Shaping an antibody against a bacterial BolA-like protein

The starting design is an antibody Fv that lies across the strands and helices of a bacterial BolA-like protein. All structures and binding outcomes here are predicted by computation, and none has been measured at the bench.

Target: MAMREADLRAAITTAFPGAEVTITDLAGDGDHFAAHVVCESFRGMTRVAQHKAVYAALGGRMGGELHALQLTTAIPS

Starting design: VH: QVQLQESGPGLVKPSQTLSLTCSFSGFSFSLSVMDVGWIRQPSGKGLEWLAHIDFVGNKDYNPSLKSRLTISKDTSKNQVSLKITSVTAADTAVYFCAHENSIYGAFLYWGQGTLVTVSS VL: DIQMTQSTSSLSASVGDRVTITCRASQSIDNDLNWYQQKPGKAVKLLIYYTNKLQSGVPSRFSGSGSGTDYTLTISSLQQEDFATYFCQQAYSDPLTFGQGTKLEIK

Predicted starting complex, target first:
């Protein structure tokens, strides 16, 4: 079953305590999302490692489409 | 499906600044939710990643070229721009822009490319 | 920087052949490996992402495999439209880097 926006937010905040999470529903149908995740734990990680860590926290539940989730990550300023 | 089109000067003299524009059109997404990269290919050579700008505006550059590169976007015009300063013959290439998937770092949709020649 | 090496720059084959194109990374890239097809006059096309995931609209005769530093693209039965140049690309760390390409030519 595909994740709803609230489930996506909960999975990320559980895996990354204290993270700032912004989620946009790209199509308005609960199927395609953009997420911006800001977390201190990303410090010292490559951009791709940060994205893989977020995706891993979702347990592969975003489905098989290449563009079902768009991510950005950052370190708190 | 998103369509990308590069626009550039065609011919640039050595030491000048090369300016490129990537224009987007499509029915599903706007630039405010798209990651964009620039890739170049010298004649008969491989592909070289230059720069990336993500959908919130964060920028990354190829370190070998970083001092000469500036990437920017204008979401109201659905455009991404790349500038390369102090060009030499080594900058002669076909320049591509492409939509990048942020999870897998794959370039899903590419423009047709625009040839830029650096010659006196 | 992670160097991507496609040791074969040109490969000759006939329609119907099984073709394998290899790509080696200078360090382990944890399956963050994508494959592209380039033909003159056409936009570059993504074929395979994350080692073995087939992009939408790509024929099932294309497949990918590998791990660590060694990756392959396989075309199980070569078609006329498959004569092109093929590039691998690592997505493990910035700068993103490409192999030098393997040109697949008609025998």
């Amino acid at each position: 079953m595909a994740m709803r926006e609230a489930d996506l937010r909960a999975a990320i905040t559980t895996a990354f305590p204290g993270a700032e999470v912004t989620i946009t529903d790209l199509a308005g149908d609960g199927d395609h999302f953009a997420a911006h995740v800001v977390c201190e734990s990303f410090r010292g990680m490559t951009r791709v490692a940060q994205h893989k860590a977020v995706y891993a926290a979702l347990g592969g539940r975003m489905g098989g489409e290449l563009h079902a989730l768009q991510l950005t990550t950052a370190i708190p300023s | 499906q998103v369509q990308l089109q590069e626009s550039g000067p065609g011919l640039v003299k050595p030491s000048q600044t090369l300016s490129l524009t990537c224009s987007f059109s499509g029915f599903s997404f706007s630039l405010s939710v798209m990651d964009v990269g620039w890739i170049r290919q010298p004649s008969g050579k491989g592909l070289e990643w230059l720069a990336h700008i993500d959908f919130v505006g964060n920028k990354d550059y190829n370190p070998s070229l970083k001092s000469r590169l500036t990437i920017s976007k204008d979401t109201s015009k659905n455009q991404v721009s790349l500038k390369i300063t102090s060009v030499t013959a080594a900058d002669t290439a076909v320049y591509f822009c492409a939509h990048e998937n942020s999870i897998y770092g794959a370039f899903l949709y590419w423009g047709q490319g625009t040839l830029v020649t650096v010659s006196s | 920087d992670i160097q991507m090496t496609q040791s074969t720059s040109s490969l000759s084959a006939s329609v119907g052949d099984r073709v394998t194109i290899t790509c080696r990374a200078s360090q382990s890239i944890d399956n963050d490996l994508n494959w592209y097809q380039q033909k003159p006059g056409k936009a570059v096309k993504l074929l395979i992402y994350y080692t073995n995931k087939l992009q939408s609209g790509v024929p099932s005769r294309f497949s990918g495999s590998g791990s660590g530093t060694d990756y392959t693209l396989t075309i199980s039965s070569l078609q006329q439209e498959d004569f092109a140049t093929y590039f691998c690309q690592q997505a493990y760390s910035d700068p993103l880097t490409f192999g030098q390409g393997t040109k697949l030519e008609i025998k």

Antibody residues carry H: for the heavy chain or L: for the light, and are numbered sequentially along each chain. Residues without a prefix belong to the target.

In CDR-H2, H:F55 and H:V56 cover a strand surface that includes A34, H36 and Q70 to T72. CDR-H3 reaches H51, Y55, L66 and L71. Salt bridges join H:E100 and L:D94 to R47, and L:D30 and L:D32 to K52. Each variant is built on and compared with the incumbent, the best design so far.

Problem: What does H:Y104L do in CDR-H3?

Solution: It is computed to be unfavorable and is dropped. The tyrosine rests against L66, whereas the leucine variant cannot be placed reliably on the target. A broad ring may support this loop better than a branched side chain.

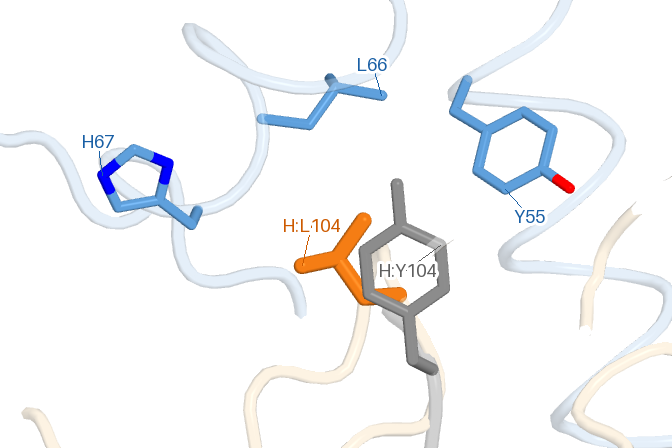
H:Y104L near Y55, L66 and H67, with the old side chain gray, the new one orange and target residues blue. Throughout, dashed lines are the polar contacts of just the one model drawn; the discussion ignores those that don't recur across predictions.

Problem: How does the neighboring substitution H:I103Q fare?

Solution: The computed effect is favorable, making this variant the incumbent. Isoleucine touches Y55, L69 and L71, while glutamine keeps only Y55. New hydrogen bonds, however, link H:D35 and the H:E100 backbone to Q70, and H:S102 to Y55. A flexible polar side chain may let the loop settle where its neighbors bond better.

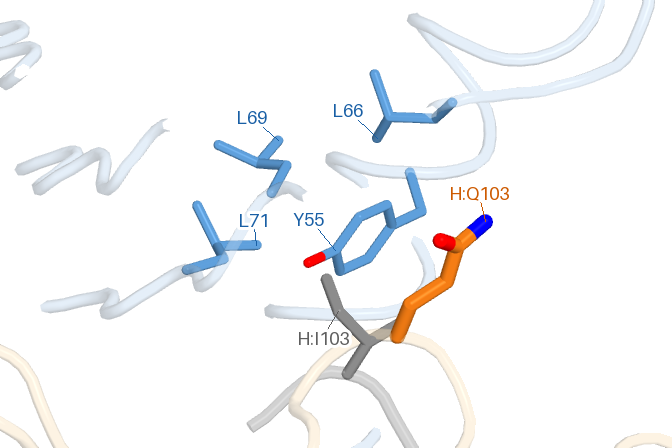
H:I103Q with Y55, L66, L69 and L71.

Problem: What follows from pairing H:E100Y in CDR-H3 with L:D32E in CDR-L1?

Solution: The pair is computed to be strongly unfavorable and is discarded. The original acids form salt bridges to R47 and K52, respectively, and the variant has no dependable placement. Removing a charge beside R47 is a plausible cost, but the two substitutions cannot be judged separately.

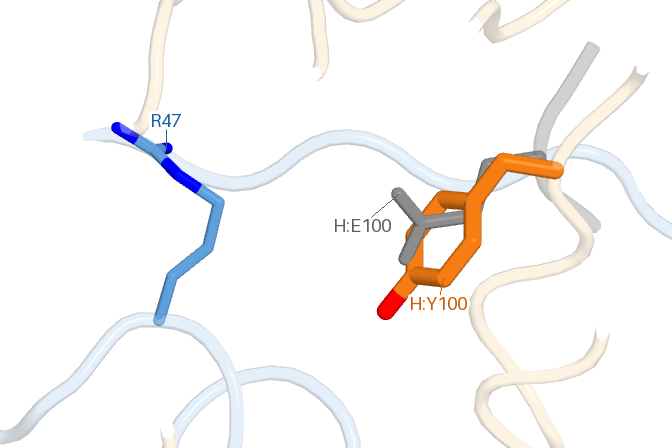
H:E100Y beside R47.

Problem: What if that light-chain position becomes aromatic, through L:D32Y?

Solution: The change is computed to be about neutral, so aspartate stays. Tyrosine gives up the salt bridge and instead lies against K52. Contact between the ring and the lysine's hydrocarbon stem may offset the lost charge pairing.

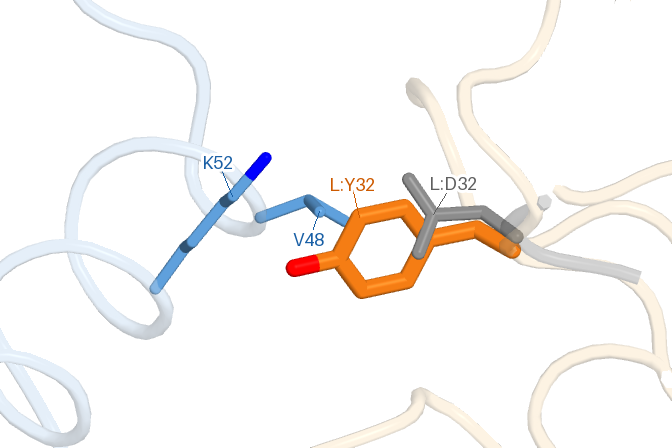
L:D32Y near V48 and K52, with the old binder laid onto the new pose.

Problem: Does lengthening an amide in CDR-H2, with H:N58Q, matter?

Solution: It is computed to be favorable and joins H:I103Q in the incumbent. Both amides hydrogen-bond to the backbone of strand residue T73, so the contacts alone do not explain the gain. The extra methylene may allow a more relaxed geometry.

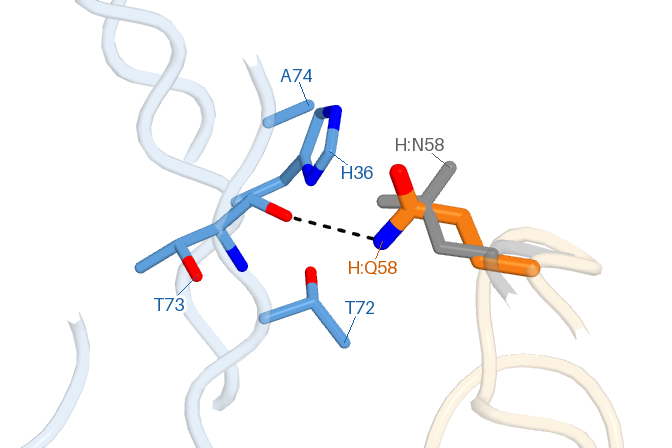
H:N58Q with H36, T72, T73 and A74.

Problem: What comes of adding a charge to CDR-H3 with H:A106D?

Solution: The computed result is essentially unchanged, and the incumbent stands. Neither residue keeps steady contact with the target. H:N101 loses its hydrogen bond to the L66 backbone, and both it and H:Y104 come away from L66, suggesting that these contacts are dispensable.

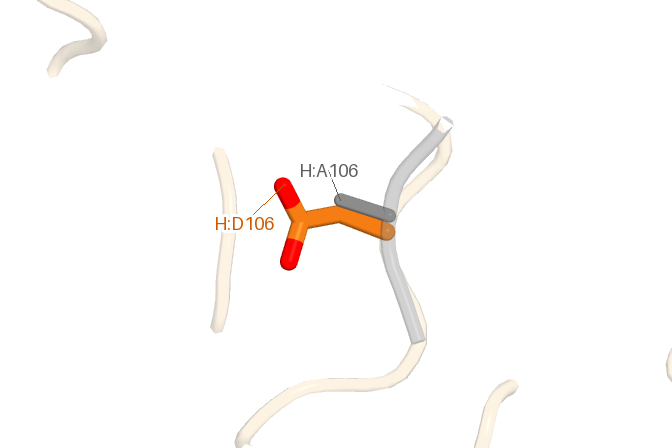
H:A106D, with no target residue close enough to be drawn.

Problem: How does CDR-H3 respond to H:N101G?

Solution: This substitution is computed to be highly unfavorable and is not kept. Asparagine touches L66 and bonds to its backbone, while glycine leaves the antibody's placement uncertain. Since the previous variant sheds those contacts at no clear cost, added loop flexibility is a likelier cause.

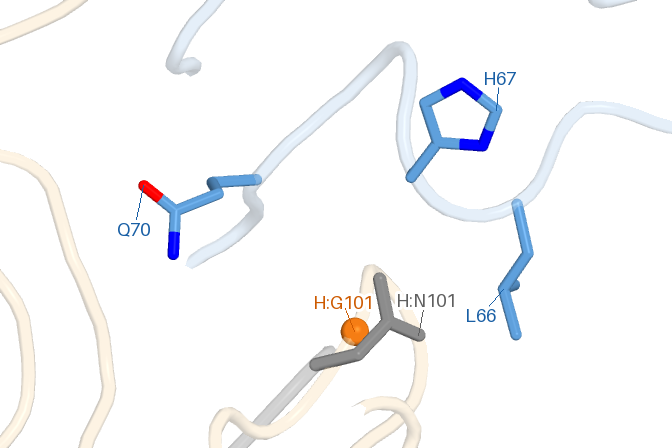
H:N101G near L66, H67 and Q70.

Problem: What happens when H:F55N in CDR-H2 accompanies H:S102E in CDR-H3?

Solution: Together they are computed to be very unfavorable, and both are dropped. In the incumbent, H:F55 covers A34, A35 and Q70 to T72, while H:S102 hydrogen-bonds to Y55, Q70 and the L71 backbone. No trustworthy arrangement emerges for the variant. Losing the ring, crowding a charge into the serine's place, or both could be responsible.

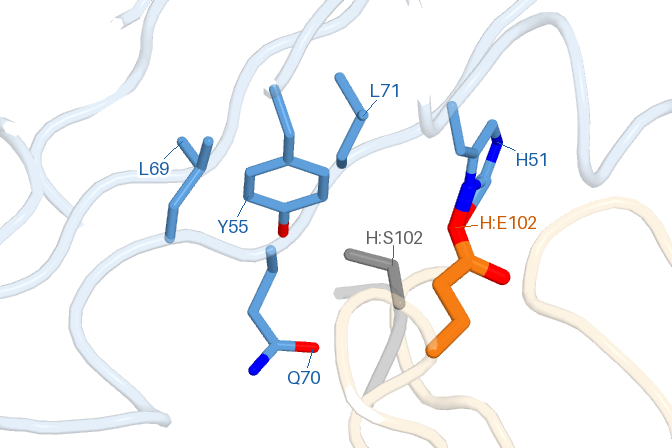
H:S102E among H51, Y55, L69, Q70 and L71.

Problem: What is the effect of shifting tyrosine along CDR-H3, with H:N101Y and H:Y104L?

Solution: The computed effect is strongly unfavorable, so the incumbent remains. Both new residues still meet L66, but the bond to its backbone disappears. So do the bonds from H:D35 and H:E100 to Q70 and from H:S102 to Y55, which suggests a displaced loop. Each substitution's share is unclear, though H:Y104L is also unfavorable alone in the starting design.

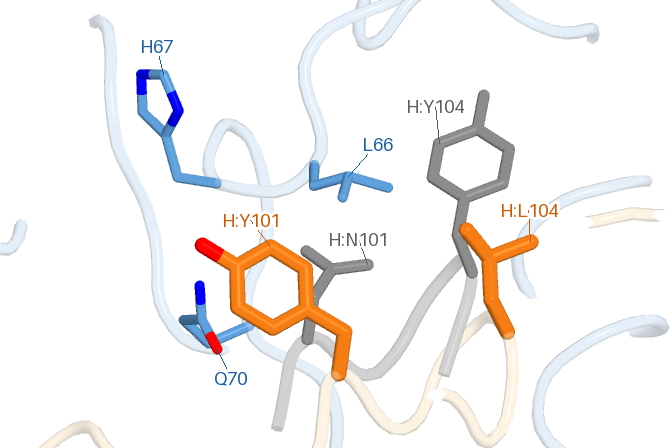
H:N101Y and H:Y104L near L66, H67 and Q70.

Problem: How does a larger side chain in CDR-L3, L:S93F, perform?

Solution: It is computed to be unfavorable, and serine is retained. Either residue only grazes V48. Elsewhere H:H52 gains contact with R47 and L:D94 with V48, while H:F55 loses A35. The ring seems to add bulk without finding a surface to cover.

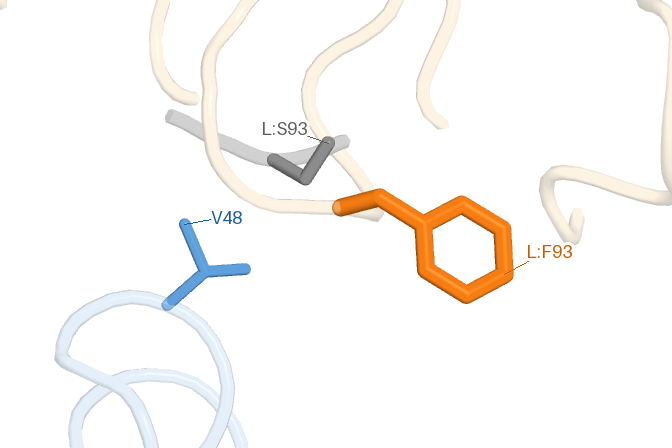
L:S93F beside V48.

Problem: What does H:F55L do in CDR-H2?

Solution: Leucine is computed to be unfavorable and is set aside. It keeps Q70 and T72 but misses A34, A35 and L71. The bonds from H:D35 and H:E100 to Q70 also vanish, although H:H52 now meets R47. The strands appear to need the breadth of a ring as well as hydrophobicity.

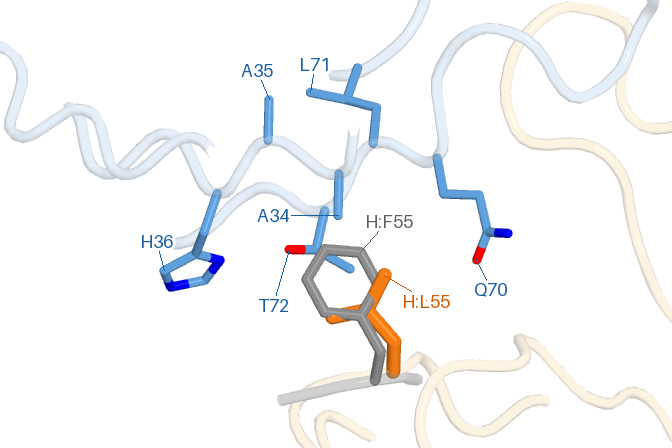
H:F55L with A34, A35, H36, Q70, L71 and T72.

Problem: What about H:V56P in CDR-H2 together with the framework substitution L:Y49W?

Solution: The combination is computed to be highly unfavorable and goes no further. Proline keeps valine's contacts with H36 and T72, and tryptophan keeps tyrosine's with L66. Yet H:F55 loses L71, and H:L108 loses L66. A constrained backbone or a bulkier ring could be disturbing its neighbors.

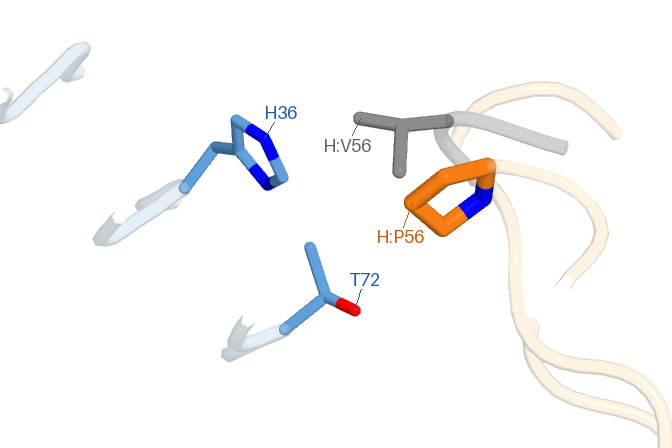
H:V56P beside H36 and T72.

Problem: How do H:E100T and H:Q103F fare together in CDR-H3?

Solution: They are computed to be very unfavorable, and neither is adopted. Threonine lacks glutamate's salt bridge to R47 and backbone bond to Q70, and H:D35 also releases Q70. Phenylalanine keeps Y55 and adds G63. The lost polar contacts may outweigh that added surface, though neither substitution is tested alone.

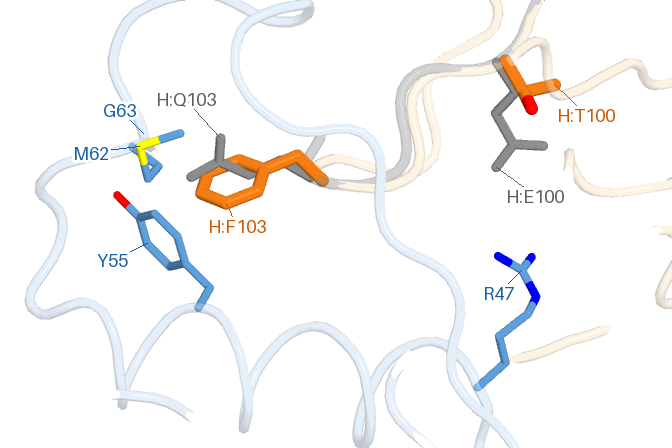
H:E100T and H:Q103F with R47, Y55, M62 and G63.

Problem: What happens in CDR-H3 when H:G105F is combined with H:A106D?

Solution: This pair is computed to be favorable, and both enter the incumbent. Where glycine has no lasting contact, phenylalanine lies against helix residues R47, V48 and H51. H:H52 also meets and hydrogen-bonds to R47. In exchange, H:F55 loses A35, and the bonds from H:E100 to Q70 and H:N101 to L66 go. H:A106D makes no steady contact and is neutral alone, so the ring probably supplies the gain.

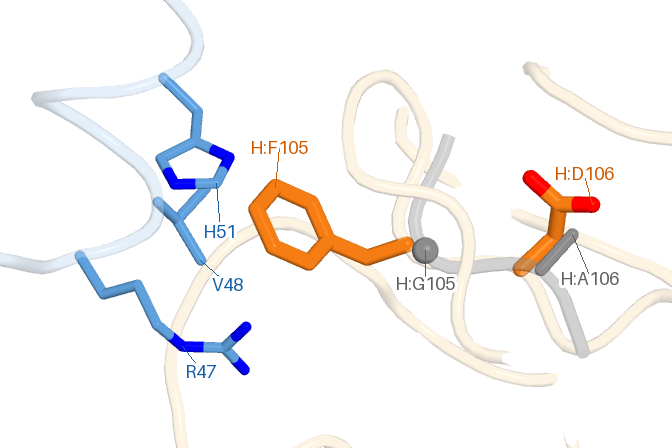
H:G105F and H:A106D with R47, V48 and H51.

Problem: What results from H:D35S in CDR-H1 plus H:F105Y in CDR-H3?

Solution: The computed outcome is strongly unfavorable, leaving the incumbent in place. Serine loses aspartate's hydrogen bond to Q70. Tyrosine preserves the ring's contacts and adds bonds to H51 and the R47 backbone. The cost may lie in releasing Q70 or in burying a hydroxyl, and either way the added bonds do not ensure a better design.

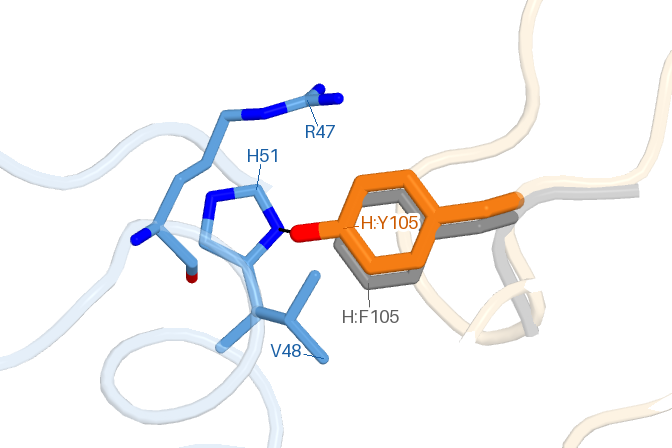
H:F105Y against R47, V48 and H51.

The best design overall carries H:I103Q, H:N58Q, H:G105F and H:A106D. It is computed to be far more favorable than the start, with moderate confidence in its predicted interface.

Final design: VH: QVQLQESGPGLVKPSQTLSLTCSFSGFSFSLSVMDVGWIRQPSGKGLEWLAHIDFVGQKDYNPSLKSRLTISKDTSKNQVSLKITSVTAADTAVYFCAHENSQYFDFLYWGQGTLVTVSS VL: DIQMTQSTSSLSASVGDRVTITCRASQSIDNDLNWYQQKPGKAVKLLIYYTNKLQSGVPSRFSGSGSGTDYTLTISSLQQEDFATYFCQQAYSDPLTFGQGTKLEIK

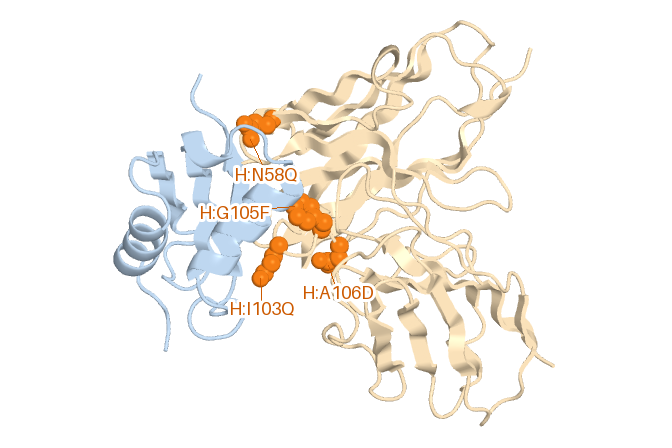
The final complex, with the target pale blue, the binder pale orange and side chains that differ from the start as orange spheres.

The predictions favor a binder that lays one phenylalanine, H:F55, across the target's strands and another, H:F105, against the helix at R47, V48 and H51. Along the strands, H:V56 covers H36 and T72, the longer amide of H:Q58 bonds to the T73 backbone, and H:D35 bonds to Q70. Around R47, the favored design places the acids H:D60, H:E100 and L:D94, supported by H:H52. Near Y55 it uses the small, hydrogen-bonding H:S102 and the polar H:Q103. K52 accepts either aspartate or tyrosine at L:32.

The predictions argue against leucine at H:55 or H:104, glycine at H:101 and phenylalanine at L:93. With less certainty, because these substitutions come in pairs, they also discourage removing the acids at H:35 and H:100, putting glutamate at H:102 and placing proline at H:56.